The target is a peptidase A2 domain-containing protein from Aegilops tauschii subsp. strangulata.

Target sequence: VEQSTADCATISVTTLSGAAHPETIQPRALVGNQVVLILVDSGSTHTFVDQALLSRISVTADKLSQPMKVRVINGELVQCTELVSQLTWWIQGHNFTIVMHVLPLGGHDIILGMDWLEQWGVMRCHWAEKWIQFKYSGQEVKLQGVLPVTPTVIEEVTAEQLLKWEKGNEVWATAVLNRIVMTI

Starting minibinder: QEEEEELEKIIKMMIEFLKKRYEKTKDKEIIKLIDKMMEILEEGKVNEEVLKKLISQVQKFLQ

The predicted pose of the binder on its target:
Amino acid sequence: VEQSTADCATISVTTLSGAAHPETIQPRALVGNQVVLILVDSGSTHTFVDQALLSRISVTADKLSQPMKVRVINGELVQCTELVSQLTWWIQGHNFTIVMHVLPLGGHDIILGMDWLEQWGVMRCHWAEKWIQFKYSGQEVKLQGVLPVTPTVIEEVTAEQLLKWEKGNEVWATAVLNRIVMTI
Amino acid sequence: QEEEEELEKIIKMMIEFLKKRYEKTKDKEIIKLIDKMMEILEEGKVNEEVLKKLISQVQKFLQ
Repeated sequence: VEQSTADCATISVTTLSGAAHPETIQPRALVGNQVVLILVDSGSTHTFVDQALLSRISVTADKLSQPMKVRVINGELVQCTELVSQLTWWIQGHNFTIVMHVLPLGGHDIILGMDWLEQWGVMRCHWAEKWIQFKYSGQEVKLQGVLPVTPTVIEEVTAEQLLKWEKGNEVWATAVLNRIVMTI
Repeated sequence: QEEEEELEKIIKMMIEFLKKRYEKTKDKEIIKLIDKMMEILEEGKVNEEVLKKLISQVQKFLQ
């Protein structure tokens, strides 16, 4: 007899592909000092974190008392035996924390599922521009995902600024870094 | 190898400074700069020339 599907978590993307799909909303975030790519996935019932990411940030997962069955989009059933009870991530000026279930995700660091998404009530999305918007603590939050093949523009240093930098390179860099260290 | 890790450490320190500055000013240009730094770290394209340019940009927010 079929095991109850009510006890089965779902991931709506296949981890076997390994490739990020440009049609999805994937903002960058920080977990500790590690840059991660988050997939916003309303088709996933839970939030999942890649096993390899936990190793990179030296986070120890907890064992689940009972393994959780997870159905991936191609119909396969995998088991999740671990979770991280409180993983904090910083994204575009905001901190969030949620329980994350551990799986070997391959091409994704974090899949942000319905357990997180449903907390905010009405959510606005723009699929072409790759952003989501919702209320958090009475404030409007907009999270921008990576856009396909868009040149990143940094304001260029003028020739005058560059010359000053080169002449005072050692002292200038030390002063800047000292200011940064003092504010940490 | 070790030199690249040191340069990445500096970028991560700049990100932490900028996060704190953003909390005080709410200047969205800070978020854009942080995102650029995260992209650079993700792609692994860190060298001294890139770092000098980033330090120059961070300096705008030291005042």

All structures and binding effects here are predicted by computation, not measured.

Q: With the starting binder as the template, what does Leu41Phe/Gln59Leu do?

A: The mutant comes out behind in the prediction. In helix 2, Phe41 meets target Val35 just as leucine does. In helix 3, Leu59 rests against target Val176, giving up glutamine's hydrogen bond to Trp172. The binder shifts and loses three salt bridges to target Arg28, which may explain the setback.

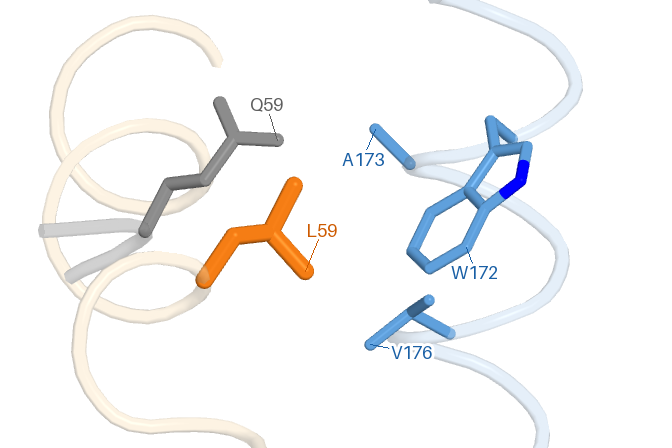
Gln59Leu near target Trp172, Ala173 and Val176, with the old side chain gray, the new one orange and target residues blue. These views use one predicted model apiece and draw its polar contacts as dashes; the text counts only contacts that most of the models share.

Q: How does Phe17Ile/Ile34Leu/Met38Ser fare?

A: It falls far behind in the prediction, with no reliable binding arrangement. In the template, Phe17 covers target Ile180 and Thr183, Ile34 meets Trp90, and Met38 spans Arg28, Ala29, Leu30 and Val35. Shrinking phenylalanine and methionine plausibly strips nonpolar packing from two patches at once.

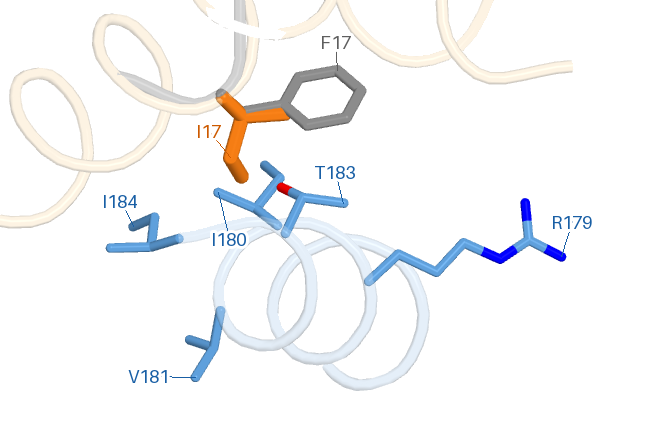
Phe17Ile, overlaid on the template's pose, near target Ile180 and Thr183.

Q: What about Met13Ile/Tyr22Asn/Ile55Val?

A: The prediction puts it behind, and its placement is uncertain. The template's Met13 touches target Val181 and Ile184, Tyr22 lies against Gly93, and Ile55 meets Val176. Each replacement has less reach, so these contacts may be harder to make.

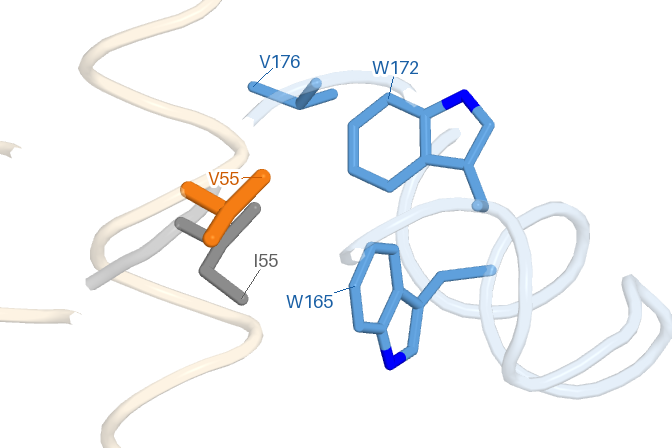
Ile55Val near target Trp165, Trp172 and Val176.

Q: What follows from Glu16Tyr/Asp35Tyr/Glu39Gly?

A: This mutant also comes out behind in the prediction. Tyr35 packs against target Arg28, Trp90 and Gln92 and makes hydrogen bonds to the target backbone. However, the salt bridges from binder positions 35 and 39 to Arg28 disappear, Gly39 has no side chain to bond with Thr152, and Tyr16 lets go of Ile184. The binder shifts, and the losses apparently outweigh the gains.

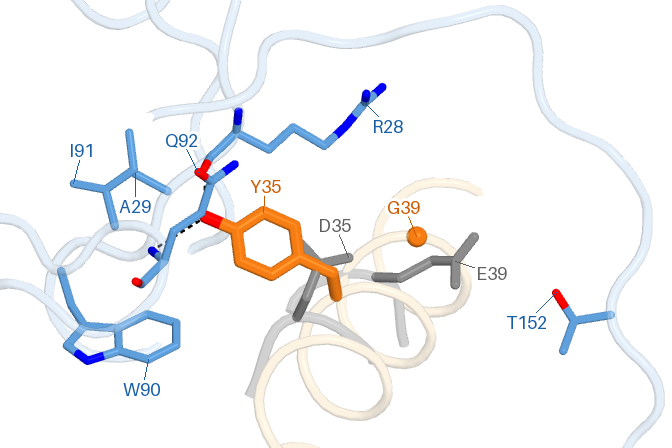
Asp35Tyr/Glu39Gly near target Arg28, Trp90, Gln92 and Thr152.

Q: How does Lys19Ser/Tyr22Gln/Glu39Lys compare?

A: It lands far behind in the prediction and finds no dependable position. Serine is probably too short to copy Lys19's packing against target Trp90, and glutamine lacks the ring Tyr22 lays near Gly93. Lys39 puts positive charge where glutamate pairs with target Arg28, so repulsion may contribute.

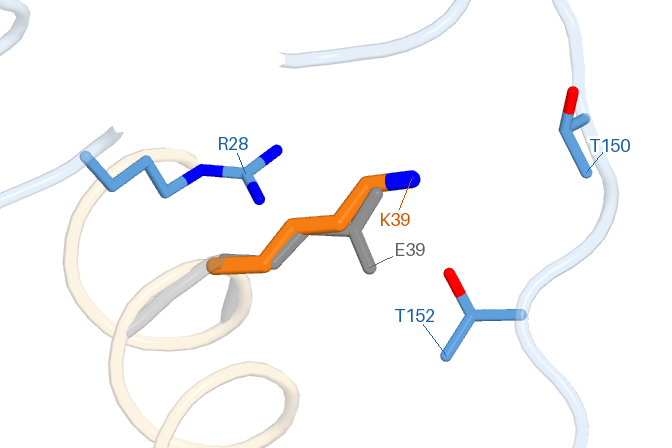
Glu39Lys, overlaid on the template's pose, near target Arg28, Thr150 and Thr152.

Q: What happens with Ile15Leu/Glu42Asp?

A: The prediction leaves it far behind, without a trustworthy placement. The template's Ile15 only grazes target Leu30, while Glu42 forms a salt bridge with Arg28. Aspartate keeps the charge with less reach, but these contacts do not explain so large a drop.

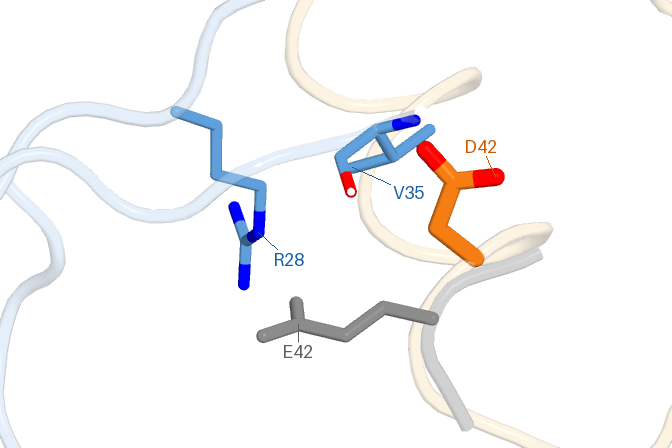
Glu42Asp, overlaid on the template's pose, near target Arg28 and Val35.

Q: And Glu23Arg/Leu41Phe/Leu62Phe?

A: It comes out far behind in the prediction, its binding arrangement unresolved. Binder Glu23 hardly reaches target Gly93, Leu41 meets Val35, and Leu62, at the binder's tail, sits against Val176 and Arg179. Rigid rings may fit poorly in the leucine sites, although the charge reversal could also matter.

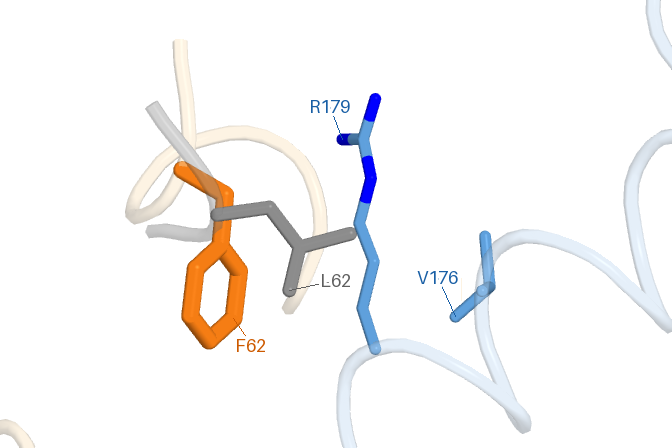
Leu62Phe, overlaid on the template's pose, near target Val176 and Arg179.

Q: Where does Lys12Tyr/Glu39Tyr/Ile55Glu stand?

A: It is about level in the prediction, so the template stays. Tyr12 extends lysine's contact with target Asn33 to Gln34 and Val35, adding hydrogen bonds to the backbone. Tyr39 packs against target Arg28 and Val153, and Glu55 against Ala173 and Val176. Meanwhile the binder shifts, positions 35 and 39 lose their salt bridges, and helix 1 loses some nonpolar contacts. These effects seem to cancel.

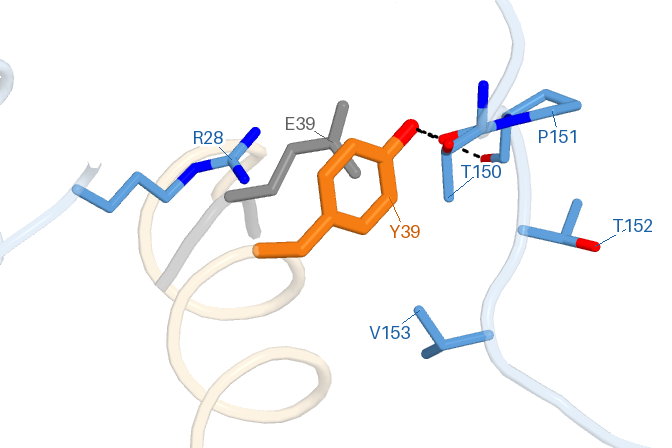
Glu39Tyr near target Arg28, Thr152 and Val153.

Q: What does Lys19Ala/Lys36Arg do?

A: It drops far behind in the prediction, with no convincing placement. Arginine keeps the charge of Lys36, which lies against target Thr152, whereas alanine removes most of the chain that Lys19 rests on Trp90. Both mutants that shorten Lys19 fare very poorly, suggesting that this packing matters, though neither isolates it.

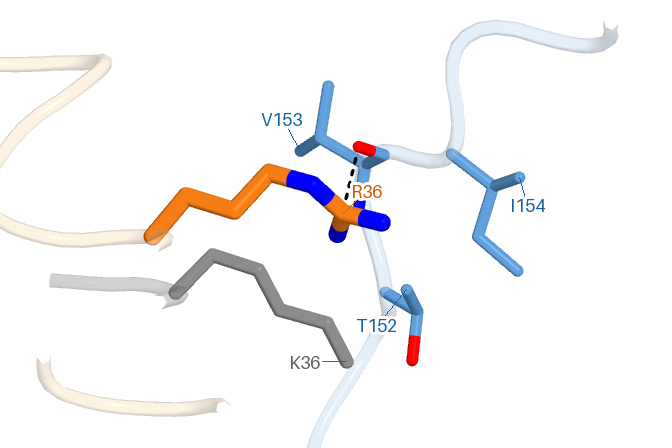
Lys36Arg near target Thr152, Val153 and Ile154.

Q: How does Glu49Arg/Lys53Ile fare?

A: It comes out ahead in the prediction and becomes the template. Neither original residue, both in helix 3, holds a steady target contact. Ile53 now packs against target Val157, and Arg49 brushes Leu162 and Glu166, though binder Met13 loses Ile184. Added nonpolar contact and a positive charge near a target glutamate are both plausible reasons for the gain.

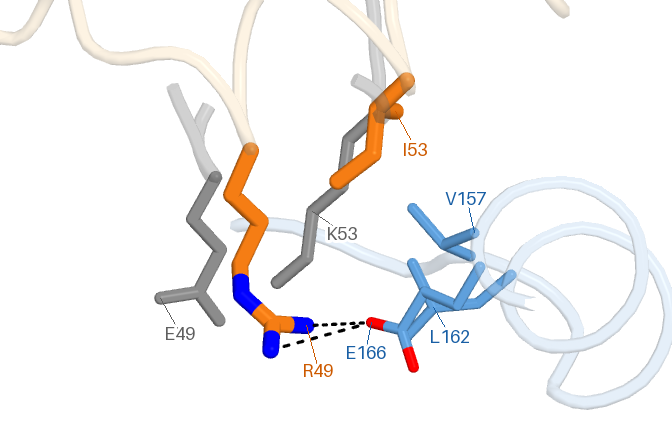
Glu49Arg/Lys53Ile near target Val157, Leu162 and Glu166.

Q: What does Glu42Gln/Ile55Leu/Leu62Met do to this template?

A: The mutant moves ahead in the prediction, and all three replacements carry forward. Gln42 trades a salt bridge with target Arg28 for packing against Arg28 and Val35. Leu55 keeps target Val176 and Leu177 but releases Trp165 and Trp172. Flexible Met62 retains target Val176 and Arg179, adds Ile180, and hydrogen-bonds to Arg179 through its own backbone. Helix 1 gains contacts with target Thr183 and Ile184, while Ile53 leaves Val157. Closer seating against this target helix may explain the gain.

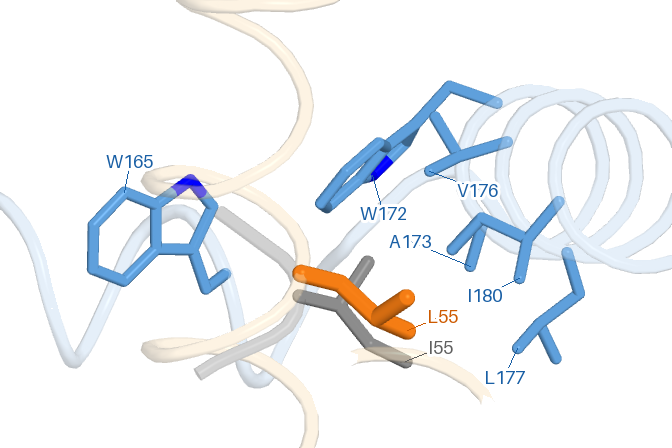
Ile55Leu near target Trp165, Trp172, Val176 and Leu177.

Q: What about Ile31Val/Leu51Phe/Lys52Leu?

A: The prediction places it behind the template. Phe51 reaches target Leu177, where leucine has no stable contact. But the smaller Val31 keeps only Gln92 of its target partners, losing Trp90, and Leu52 swaps a salt bridge with target Glu170 for contact with Asn169. Binder Asp35 also loses its bridge to Arg28. The new packing apparently cannot compensate.

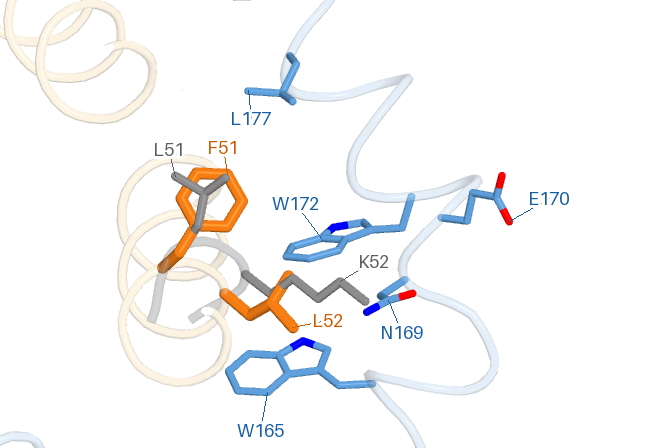
Leu51Phe/Lys52Leu near target Asn169, Glu170 and Leu177.

Q: How does Lys12Val/Met13Phe compare?

A: It comes out behind in the prediction. Val12 still touches target Asn33, but Phe13 meets Trp172 in place of methionine's partners, Val181 and Ile184. The binder shifts, and its Glu16, Phe17 and Lys20 lose contacts with target Thr183 and Ile184. The bulkier ring may be displacing helix 1.

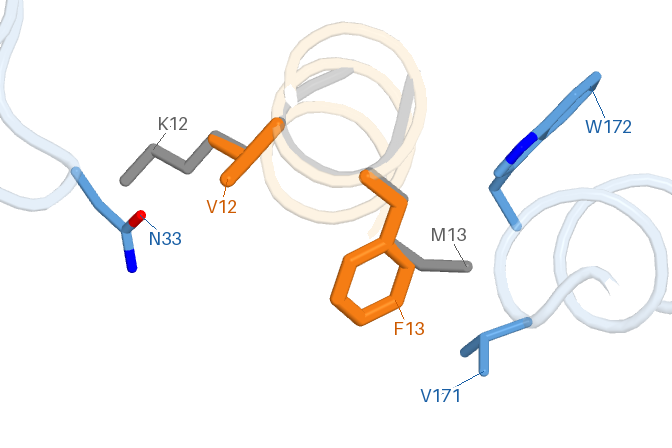
Lys12Val/Met13Phe, with the template overlaid on the mutant's pose, near target Asn33, Val171 and Trp172.

Q: What follows from Lys20Phe/Ile31Thr?

A: It falls far behind in the prediction. Phe20 packs against target Thr183 but cannot make lysine's hydrogen bonds to the backbone of Thr183 and Ile184. Thr31 still touches target Trp90 and Gln92, with a smaller, more polar side chain. Lost hydrogen bonds and poorer cover for the tryptophan may both contribute.

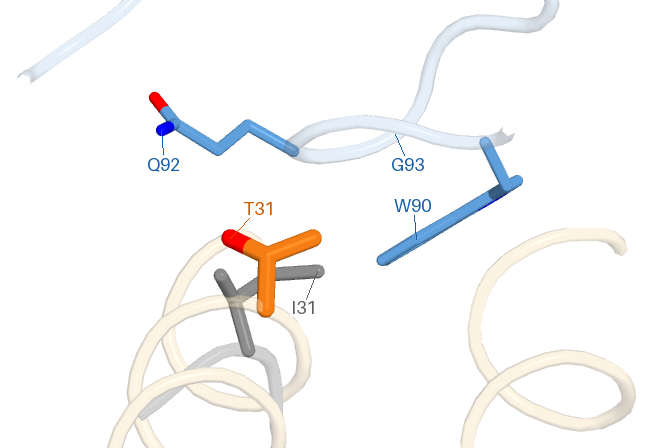
Ile31Thr near target Trp90, Gln92 and Gly93.

Q: Where does Gln42Ala/Lys52Leu/Gln57Arg stand?

A: It draws roughly level in the prediction, and the template is kept. Ala42 only skims target Arg28 and Val35, Leu52 gives up the Glu170 salt bridge, and Arg57, like glutamine, merely grazes Ile154. Binder Asp35 and Glu39 also lose contacts with Arg28. The contacts do not explain why these losses cost so little.

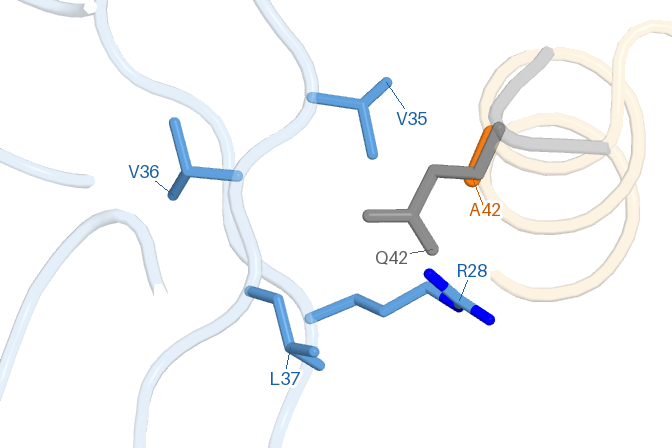
Gln42Ala near target Arg28 and Val35.

The best design is Glu42Gln/Glu49Arg/Lys53Ile/Ile55Leu/Leu62Met, which comes out far ahead of the start in the prediction, with a confidently modelled interface.

Final minibinder: QEEEEELEKIIKMMIEFLKKRYEKTKDKEIIKLIDKMMEILQEGKVNERVLKILLSQVQKFMQ

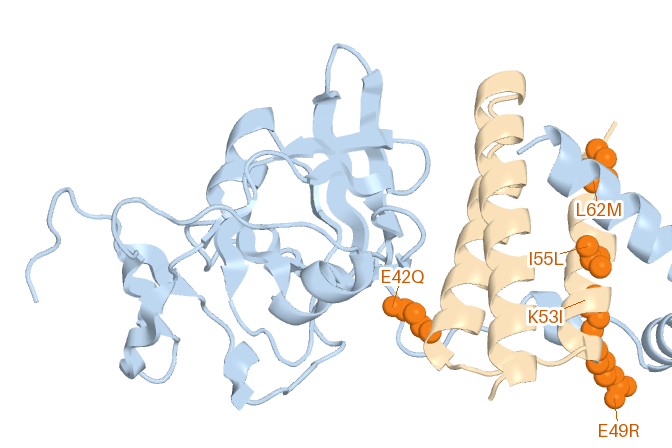
The final complex, with the target pale blue, the binder pale orange and side chains that differ from the start as orange spheres.

Every mutant combines replacements, so preferences at single positions are inferences. The predictions favor nonpolar cover for the target's helices: binder Met13, Phe17, Leu55, Val58 and Met62 over the stretch from Val176 to Ile184, and Ile53 against Ile154 and Leu162. They favor a hydrogen-bond donor such as Lys20 at the backbone of target Thr183 and Ile184, and are compatible with positive charge at binder position 49.

On the target's strands, the predictions favor binder Lys19, Ile31 and Ile34 around Trp90, with Met38 and Leu41 against Val35. Binder Asp35 and Glu39 suit target Arg28, but no single salt bridge there appears essential, and neutral glutamine serves at position 42.

The predictions argue against shortening binder residues 17, 19, 22, 31 or 38, against phenylalanine at 13, 20, 41 or 62, and against lysine at 39, facing the target's arginine.